Single swaps in a minibinder against a Bradyrhizobium uracil-DNA glycosylase-like protein

The target was a uracil-DNA glycosylase-like domain-containing protein from Bradyrhizobium.

Target sequence: MSRRTSVLFLGPCRKYDPATERPFPAFSPSSRSGKFLRGAIEAAGLPKTVSITFDNVIPRALFDKQGRERYPTCAELVDELERHALWKLANSDVVIGLSSIVGDALIRVSNARSAAGDKSGPRVMRLEHPSFIMRRPLRERTDYIRRLSDCVERVALRASLA

Starting binder sequence: MTLEEKAKKIAKIVADELGNGKVFIRPGEDDSLDVMIRSKKGWVFYELFKDDKVDLLGTTLDDPEELKERLEKLAKNI

Co-folded model of the target and the binder:
């Protein structure tokens, strides 16, 4: 049995890179928050039976009417998931929503699909977005790393039992 | 001395304090180095810059502010 458990770390939308005038890749290793998240995952020591991917619900940066970068609403996330991004969920065994609004959107979509008789879908977990944590005192980063490690260990344990 | 040589010296000191921590050093994007130290007793991840500044990205140790101060002192004194 060499089946790998697929885990998707899913953010709300891509961050704008003003230097290139283009969106960053999802959780770029060149960004502070991307470095942090990827480093914390490496520290957790994932087994070879788990594969990890990073993505965002919305594949672009979002701006308000004043041209300032903004987060999507839960409604915008639900709409995007239902119209364009359901395949990301279908291709994953576990989805870790990175923020409360991504987590809420994933639960709403999961509940709607279950109510329609579709029980197929990933296990949904939630963690804070790393960019939010990086703006908090350093002690909160330590707590986040521990929660992330526990989350990853639970995924690894589930994979080994399957 | 080069930034890489400085990073290795600092990382060895920290790794020894953690009880034979495993050190990983890789290039950062801004002529900096990402340094990760992993052991059973803890995990430390920071970025070291040419001007001896340290950005403590994360750690599992109990007092991350003390760790940041120590890393900065090491960077300036080595």
């Amino acid at each position: 049995m060499s089946r790998r458990t697929s885990v998707l770390f899913l953010g709300p939308c891509r961050k704008y890179d003003p230097a290139t005038e283009r969106p960053f890749p999802a959780f770029s290793p060149s960004s502070r928050s991307g470095k942090f998240l990827r480093g914390a995952i490496e520290a957790a020591g994932l087994p070879k039976t788990v594969s990890i991917t990073f993505d965002n619900v919305i594949p672009r940066a979002l701006f308000d009417k004043q041209g300032r970068e903004r987060y999507p609403t839960c409604a915008e996330l639900v709409d995007e998931l239902e119209r364009h991004a359901l395949w990301k969920l279908a291709n994953s065994d576990v989805v870790i929503g990175l923020s409360s609004i991504v987590g809420d959107a994933l639960i709403r979509v999961s509940n709607a699909r279950s109510a329609a008789g579709d029980k197929s879908g990933p296990r949904v977990m939630r963690l804070e977005h790393p960019s939010f944590i990086m703006r908090r005192p350093l002690r909160e980063r330590t707590d986040y790393i521990r929660r992330l490690s526990d989350c990853v260990e639970r995924v690894a344990l589930r994979a080994s039992l399957a | 001395m080069t930034l890489e040589e400085k990073a290795k010296k600092i990382a060895k000191i920290v790794a020894d304090e953690l009880g034979n921590g495993k050190v990983f050093i890789r290039p950062g994007e801004d002529d900096s180095l990402d340094v990760m130290i992993r052991s059973k007793k803890g995990w430390v991840f920071y970025e070291l810059f040419k001007d001896d500044k340290v950005d403590l990205l994360g750690t599992t140790l109990d007092d991350p502010e003390e760790l940041k101060e120590r890393l900065e002192k090491l960077a300036k004194n080595i």

All structures and binding changes described here were computed, and none was measured in the lab.

1. The first design changed L to F at position 61, a binder loop residue that only grazed target T142. With this swap, the complex was predicted to be less stable. No reliable binding arrangement emerged, so the cause was uncertain, although the loop may have lacked room for a rigid aromatic ring. The starting binder remained the template, the best design so far and the basis for the next swap.

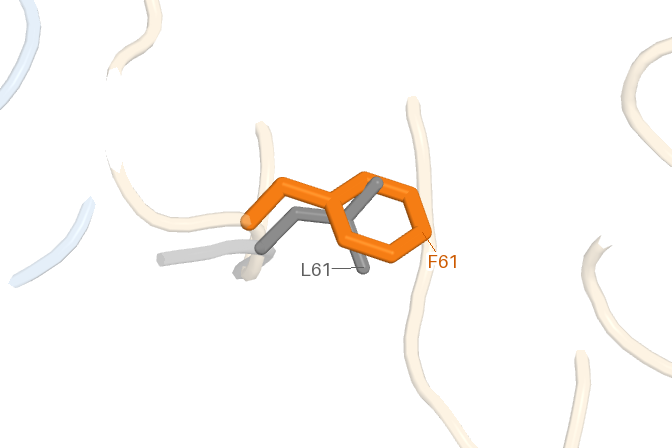
L to F at position 61, superposed, with no target residue near enough to draw; close-ups show the old side chain in gray, the new one in orange and target residues in blue. In every panel, a dashed line is a polar contact in that particular model; a bond that most other predictions lack is treated as absent in the text.

2. W to F at position 43 altered a residue in the binder's third strand that lay against target G39, A43 and I145. According to the model, the swap probably impaired recognition of the target, and the binder could not be placed with confidence. Glycine and alanine leave shallow, open patches on a helix, which tryptophan presumably covered better than the smaller ring could. W43 was kept.

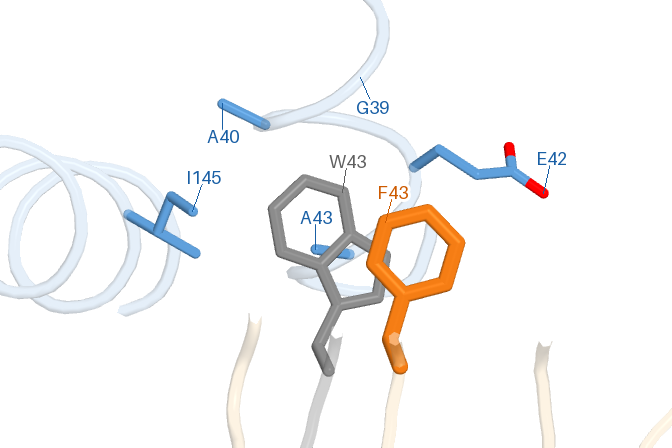
W to F at position 43, with target G39, A40, E42, A43 and I145.

3. R to Q at position 38 replaced a second-strand residue that rested on target A43 and hydrogen-bonded to its backbone. Introduced into the template, the change was predicted to boost binding. Q38 lay against target E42, while binder W43 reached target F36 and binder E29 and D34 engaged target R32. Binder F45 left target G39, and the salt bridges from binder E47 and D55 to target K35 and R32, respectively, were lost. The shorter, neutral side chain may have let the sheet settle more comfortably on the target helix. This design became the template.

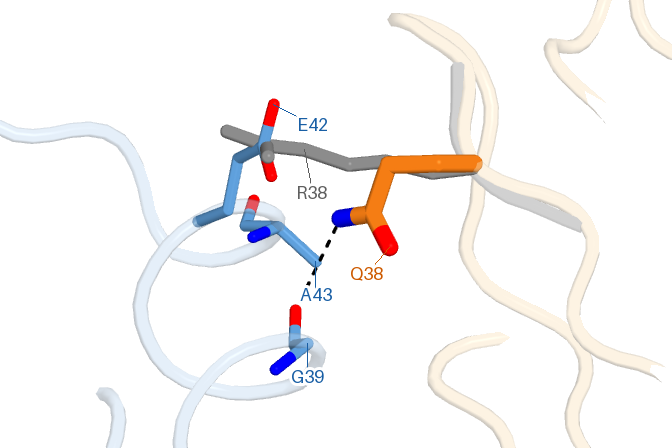
R to Q at position 38, superposed, with target G39, E42 and A43.

4. T to A at position 59 trimmed a residue in the binder's fourth strand that made only marginal contact with target I145. Predicted binding deteriorated sharply, and no dependable complex was obtained. So faint a contact did not explain the loss. Threonine favors strands more than alanine does, so it may have helped hold this part of the sheet in shape. The swap was discarded.

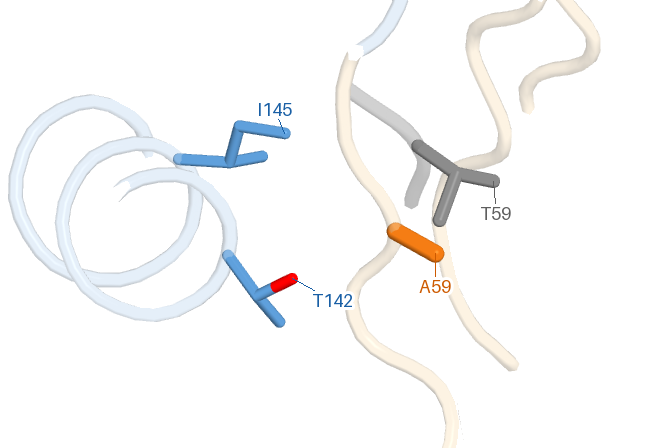
T to A at position 59, with target T142 and I145.

5. R to M at position 26 changed a first-strand residue that leaned on target K35. With the swap applied, binding was expected to rise substantially. M26 lay against both R32 and K35 of the target. Binder E65 gained contact with target L138, while binder L57 lost a backbone hydrogen bond to target R141. Methionine probably suited the site because it could nestle against the hydrocarbon stems of two basic residues without repelling their charged tips. This design, carrying M26 and Q38, became the template.

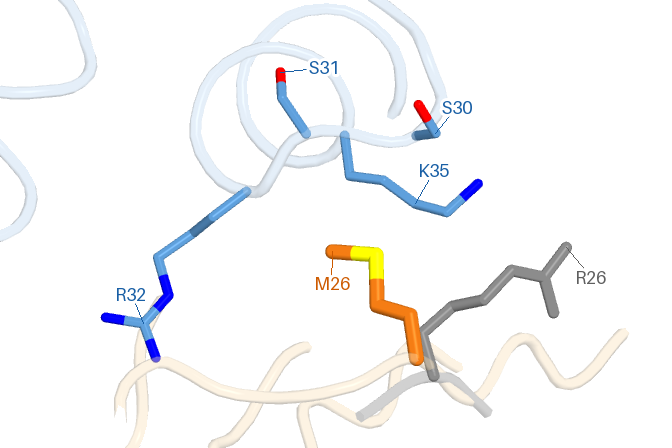
R to M at position 26, with target S30, S31, R32 and K35.

6. D to W at position 55 replaced a fourth-strand residue that formed a salt bridge with target R141. The resulting complex was predicted to be much less stable, and the model found no convincing placement for the binder. The swap removed a negative charge from a basic neighborhood and added considerable bulk, either of which could have been responsible. D55 was retained.

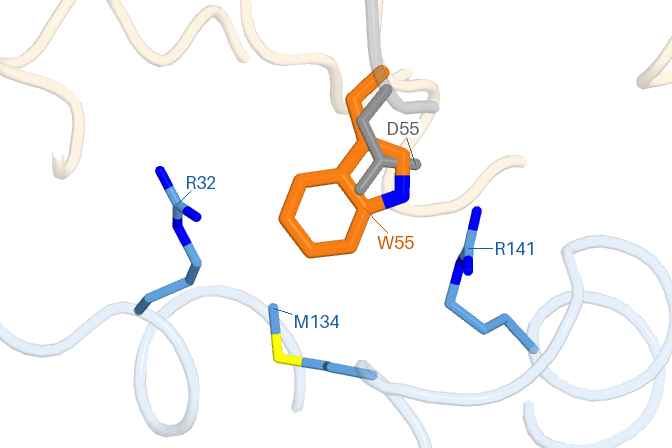
D to W at position 55, with target R32, M134 and R141.

7. G to F at position 58 added a ring to the fourth strand, where the glycine lightly brushed target F36 and I145. In the model, recognition of the target was probably severely impaired, with no trustworthy bound structure. Although those nonpolar neighbors could in principle welcome a ring, the strand likely approached them too closely to accommodate one. The template was unchanged.

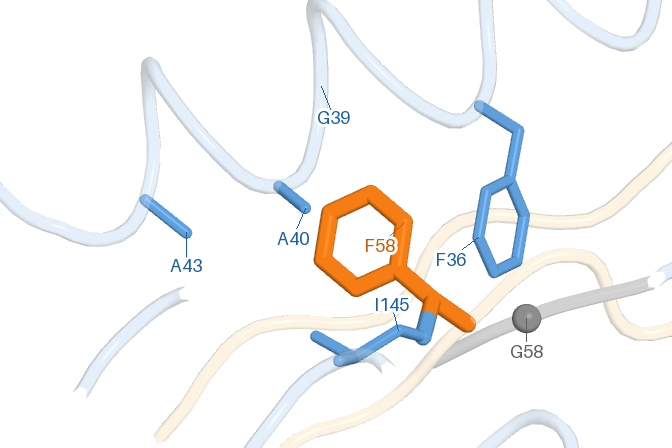
G to F at position 58, with target F36, G39, A40, A43 and I145.

8. E to Q at position 47 neutralized a third-strand residue that was salt-bridged to target R32. Placed in the template, the change weakened predicted binding. Q47 still reached R32, but through a hydrogen bond alone. Because the two side chains are nearly the same size, the loss pointed to the value of a negative charge beside this arginine. E47 was kept.

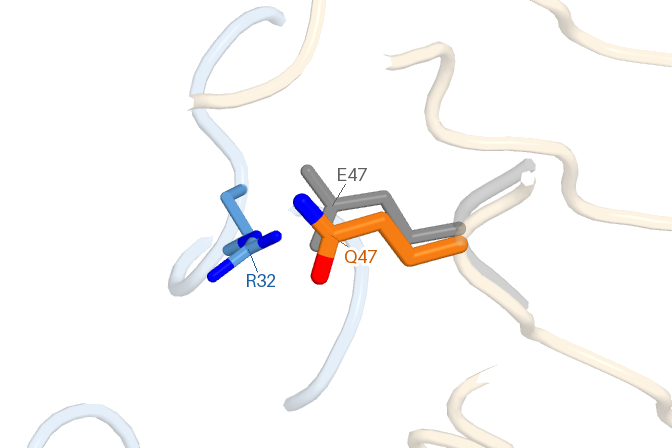
E to Q at position 47, with target R32.

9. D to Y at position 55 returned to the binder aspartate paired with target R141. Computed binding fell steeply, and the binder's position on the target was left unresolved. Tyrosine's hydroxyl evidently did not compensate for the swap. Together with the tryptophan result, this suggested that large neutral rings were a poor substitute for a small acid here, without separating size from charge. The swap was dropped.

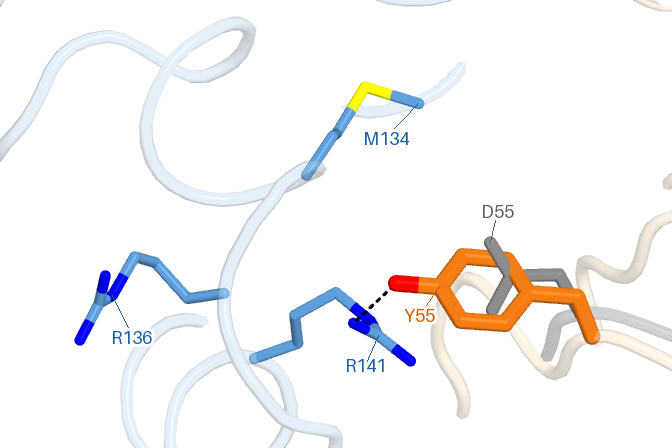
D to Y at position 55, with target M134, R136 and R141.

10. P to E at position 64 altered a residue in the binder's second helix that sat against target L138 and T142. With glutamate there, binding was expected to drop considerably, and no credible complex was modelled. Proline probably supplied a compact nonpolar surface and a rigid backbone, whereas a flexible acid would be costly to bury against leucine. P64 stayed in the template.

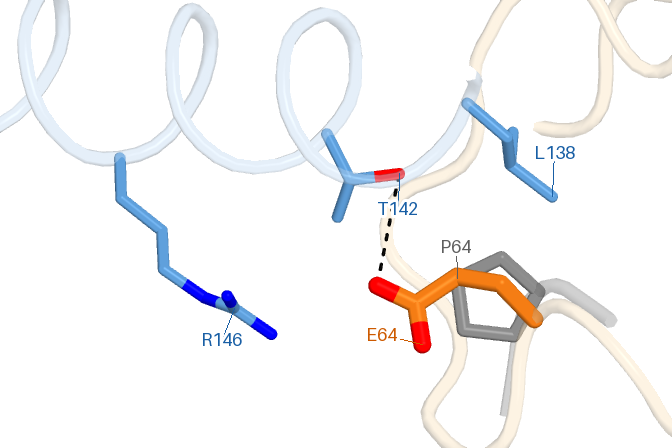
P to E at position 64, with target L138, T142 and R146.

11. L to N at position 57 replaced a fourth-strand residue that contacted target R32 and M134. The complex was predicted to be far less stable once the binder carried this swap, and its geometry could not be established. A short polar amide was likely a poor replacement for leucine against methionine and the stem of arginine. The swap was not carried forward.

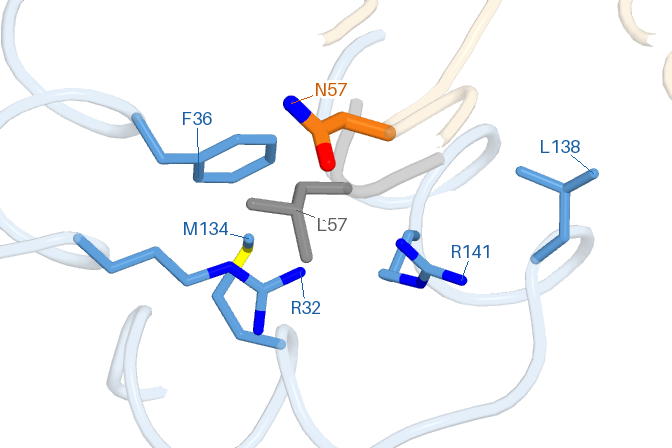
L to N at position 57, with target R32, F36, M134, L138 and R141.

12. L to M at position 56 changed the adjacent binder residue, which lay on target L138 and made a backbone hydrogen bond with target R141. By the model's estimate, recognition of the target probably suffered greatly. M56 nevertheless kept both interactions, so the contacts did not explain the result. Leucine's branched, less flexible shape may have mattered, and L56 was retained.

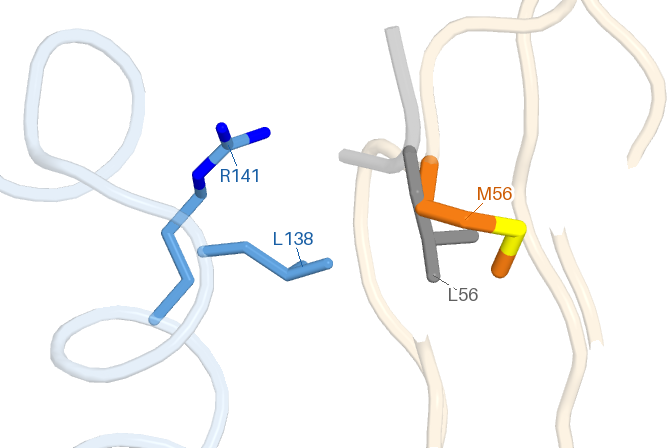
L to M at position 56, with target L138 and R141.

13. G to D at position 28 put an acid in a binder loop, where the glycine only skimmed target R32. Added to the template, the change was predicted to impair binding. D28 formed a salt bridge with R32, but neighboring binder E29 lost both its salt bridge and its close contact with that arginine, and binder M36 left target K35. The new pairing apparently displaced an existing one, and the loop may also have needed glycine's flexibility. G28 was kept.

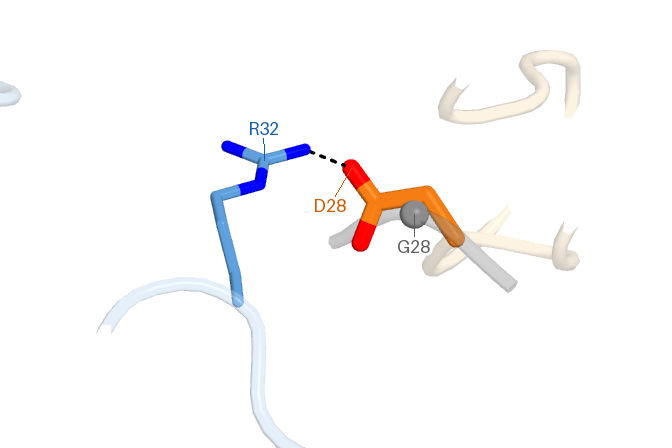
G to D at position 28, with target R32.

14. E to T at position 29 replaced the binder loop residue that lay along target R32 and paired with its charge. Modelled binding worsened markedly. T29 had no persistent contact with the target. Binder D34 came to rest against R32, but binder F45 lost contact with it, and binder Q38 lost its backbone-directed hydrogen bond to target G39 and its packing against target E42. Glutamate's reach and charge probably anchored the loop and helped position the sheet. The template kept E29.

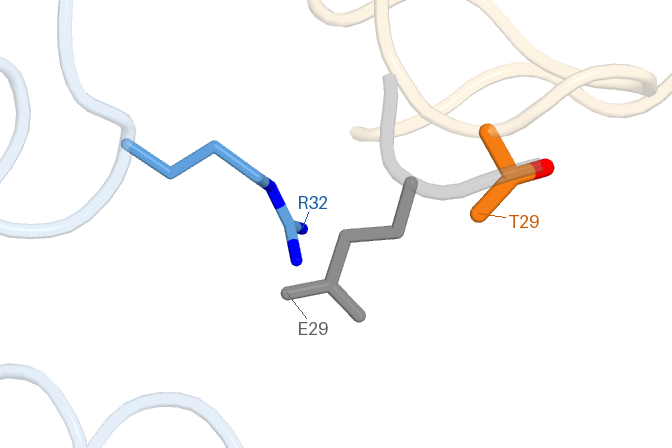
E to T at position 29, with target R32.

15. L to D at position 57 placed an acid where the binder's leucine met target R32 and M134. With this swap, binding was expected to go down. The binder adopted a different orientation, with D57 against target L138 and R139. As with asparagine, a short polar side chain seemed unable to replace leucine's nonpolar contact, even with a charge complementary to R32. L57 was retained.

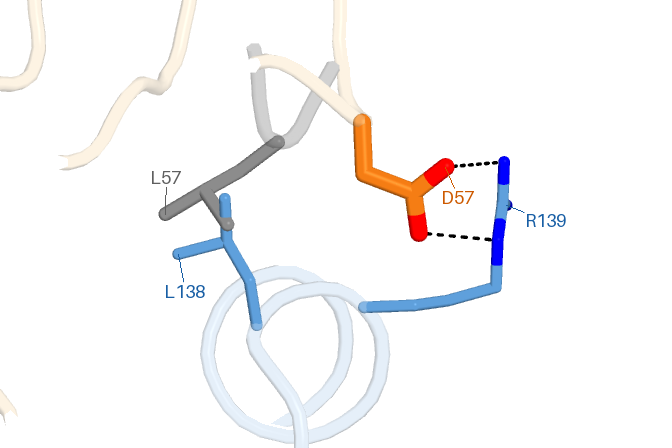
L to D at position 57, superposed, with target L138 and R139.

16. E to K at position 72 reversed a charge in the binder's second helix, at a site with no sustained target contact. The complex was predicted to become more stable. K72 also stayed clear of the target. Elsewhere, binder P27 gained a backbone hydrogen bond and binder D34 a salt bridge, both with target K35, and binder M36 reached target G39. Binder D55 lost its salt bridge with target R141, and binder E65 left target L138. The benefit was presumably indirect, and the contacts did not reveal its origin. This design became the template.

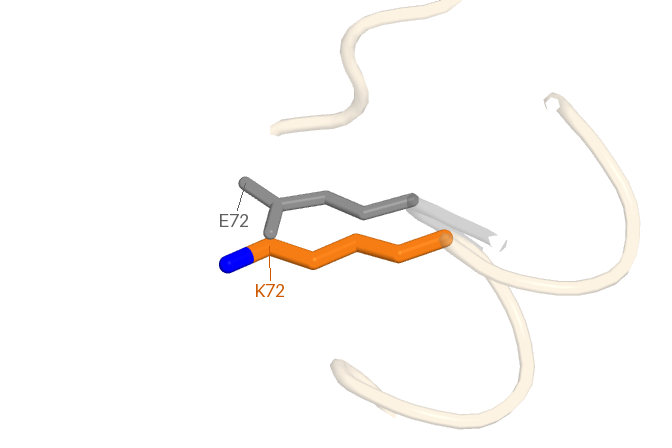
E to K at position 72, with no target residue near enough to draw.

17. G to F at position 28 introduced a ring at the binder loop glycine that grazed target R32. The model indicated that recognition of the target was probably much poorer. F28 lay against R32, and binder D55 regained its salt bridge with target R141. However, binder E29 again lost its hold on R32, and binder P27 lost its hydrogen bond to target K35. Both an acid and a ring had now dislodged E29, suggesting that this loop worked best without a side chain at position 28. The swap was discarded.

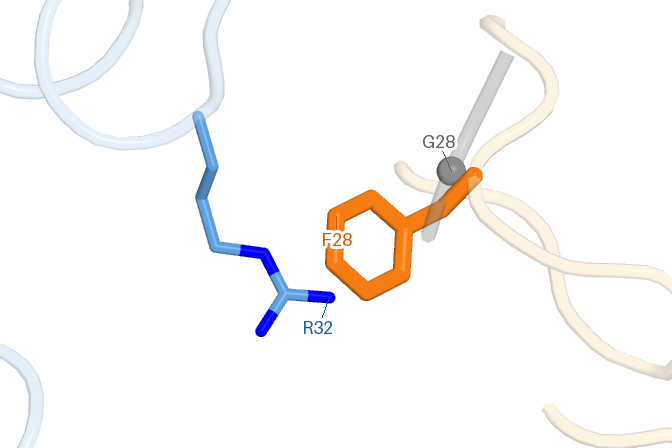
G to F at position 28, with target R32.

18. D to F at position 34 replaced a second-strand residue that formed salt bridges with target R32 and K35. In the template, this change strongly reduced predicted binding. F34 touched the same residues but could not pair with their charges. Binder D55 gained a salt bridge to R32, while binder E29 lost its own and binder Q38 lost its hydrogen bond to the backbone of target G39. The aspartate had probably helped organize this charged cluster, and it was kept.

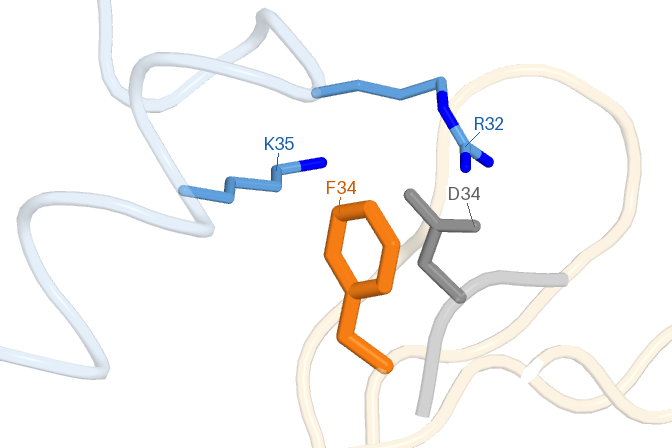
D to F at position 34, with target R32 and K35.

The best design overall was design 16, which combined R to M at position 26, R to Q at position 38 and E to K at position 72. It had a confidently modelled interface and was predicted to bind far better than the starting binder.

Final binder sequence: MTLEEKAKKIAKIVADELGNGKVFIMPGEDDSLDVMIQSKKGWVFYELFKDDKVDLLGTTLDDPEELKERLKKLAKNI

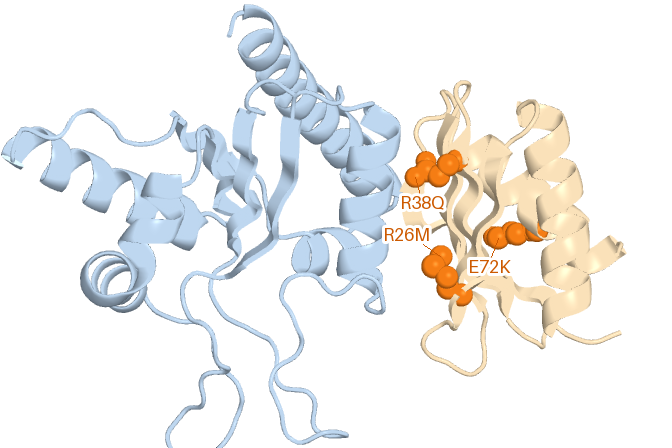
The final complex, with the target in pale blue, the binder in pale orange and the side chains that differ from the start as orange spheres.

The predictions favored a binder that met target R32 and K35 with both charge and nonpolar contact. Binder E29, D34 and E47 supplied acids for R32, with D34 also pairing with K35, while M26, M36 and F45 lay against one or both of these basic side chains. Along the same target helix, the model preferred the broad ring of binder W43 over target F36, G39, A40 and A43, extending to I145, and a neutral binder Q38 hydrogen-bonded to target G39 and E42. Around target M134, L138 and T142, it favored the nonpolar binder residues L56, L57 and P64, with both leucines making backbone hydrogen bonds to target R141. Lysine was preferred to glutamate at binder position 72, without any direct contact.

On the binder, the predictions argued against arginine at positions 26 and 38, removing the acids at 29, 34 and 47, shrinking the ring at 43, and placing polar side chains at 57 or 64. They also disfavored aromatic rings at 55 and 61, methionine at 56 and alanine at 59. The glycines at 28 and 58 appeared best left alone, despite how little of the target they touched.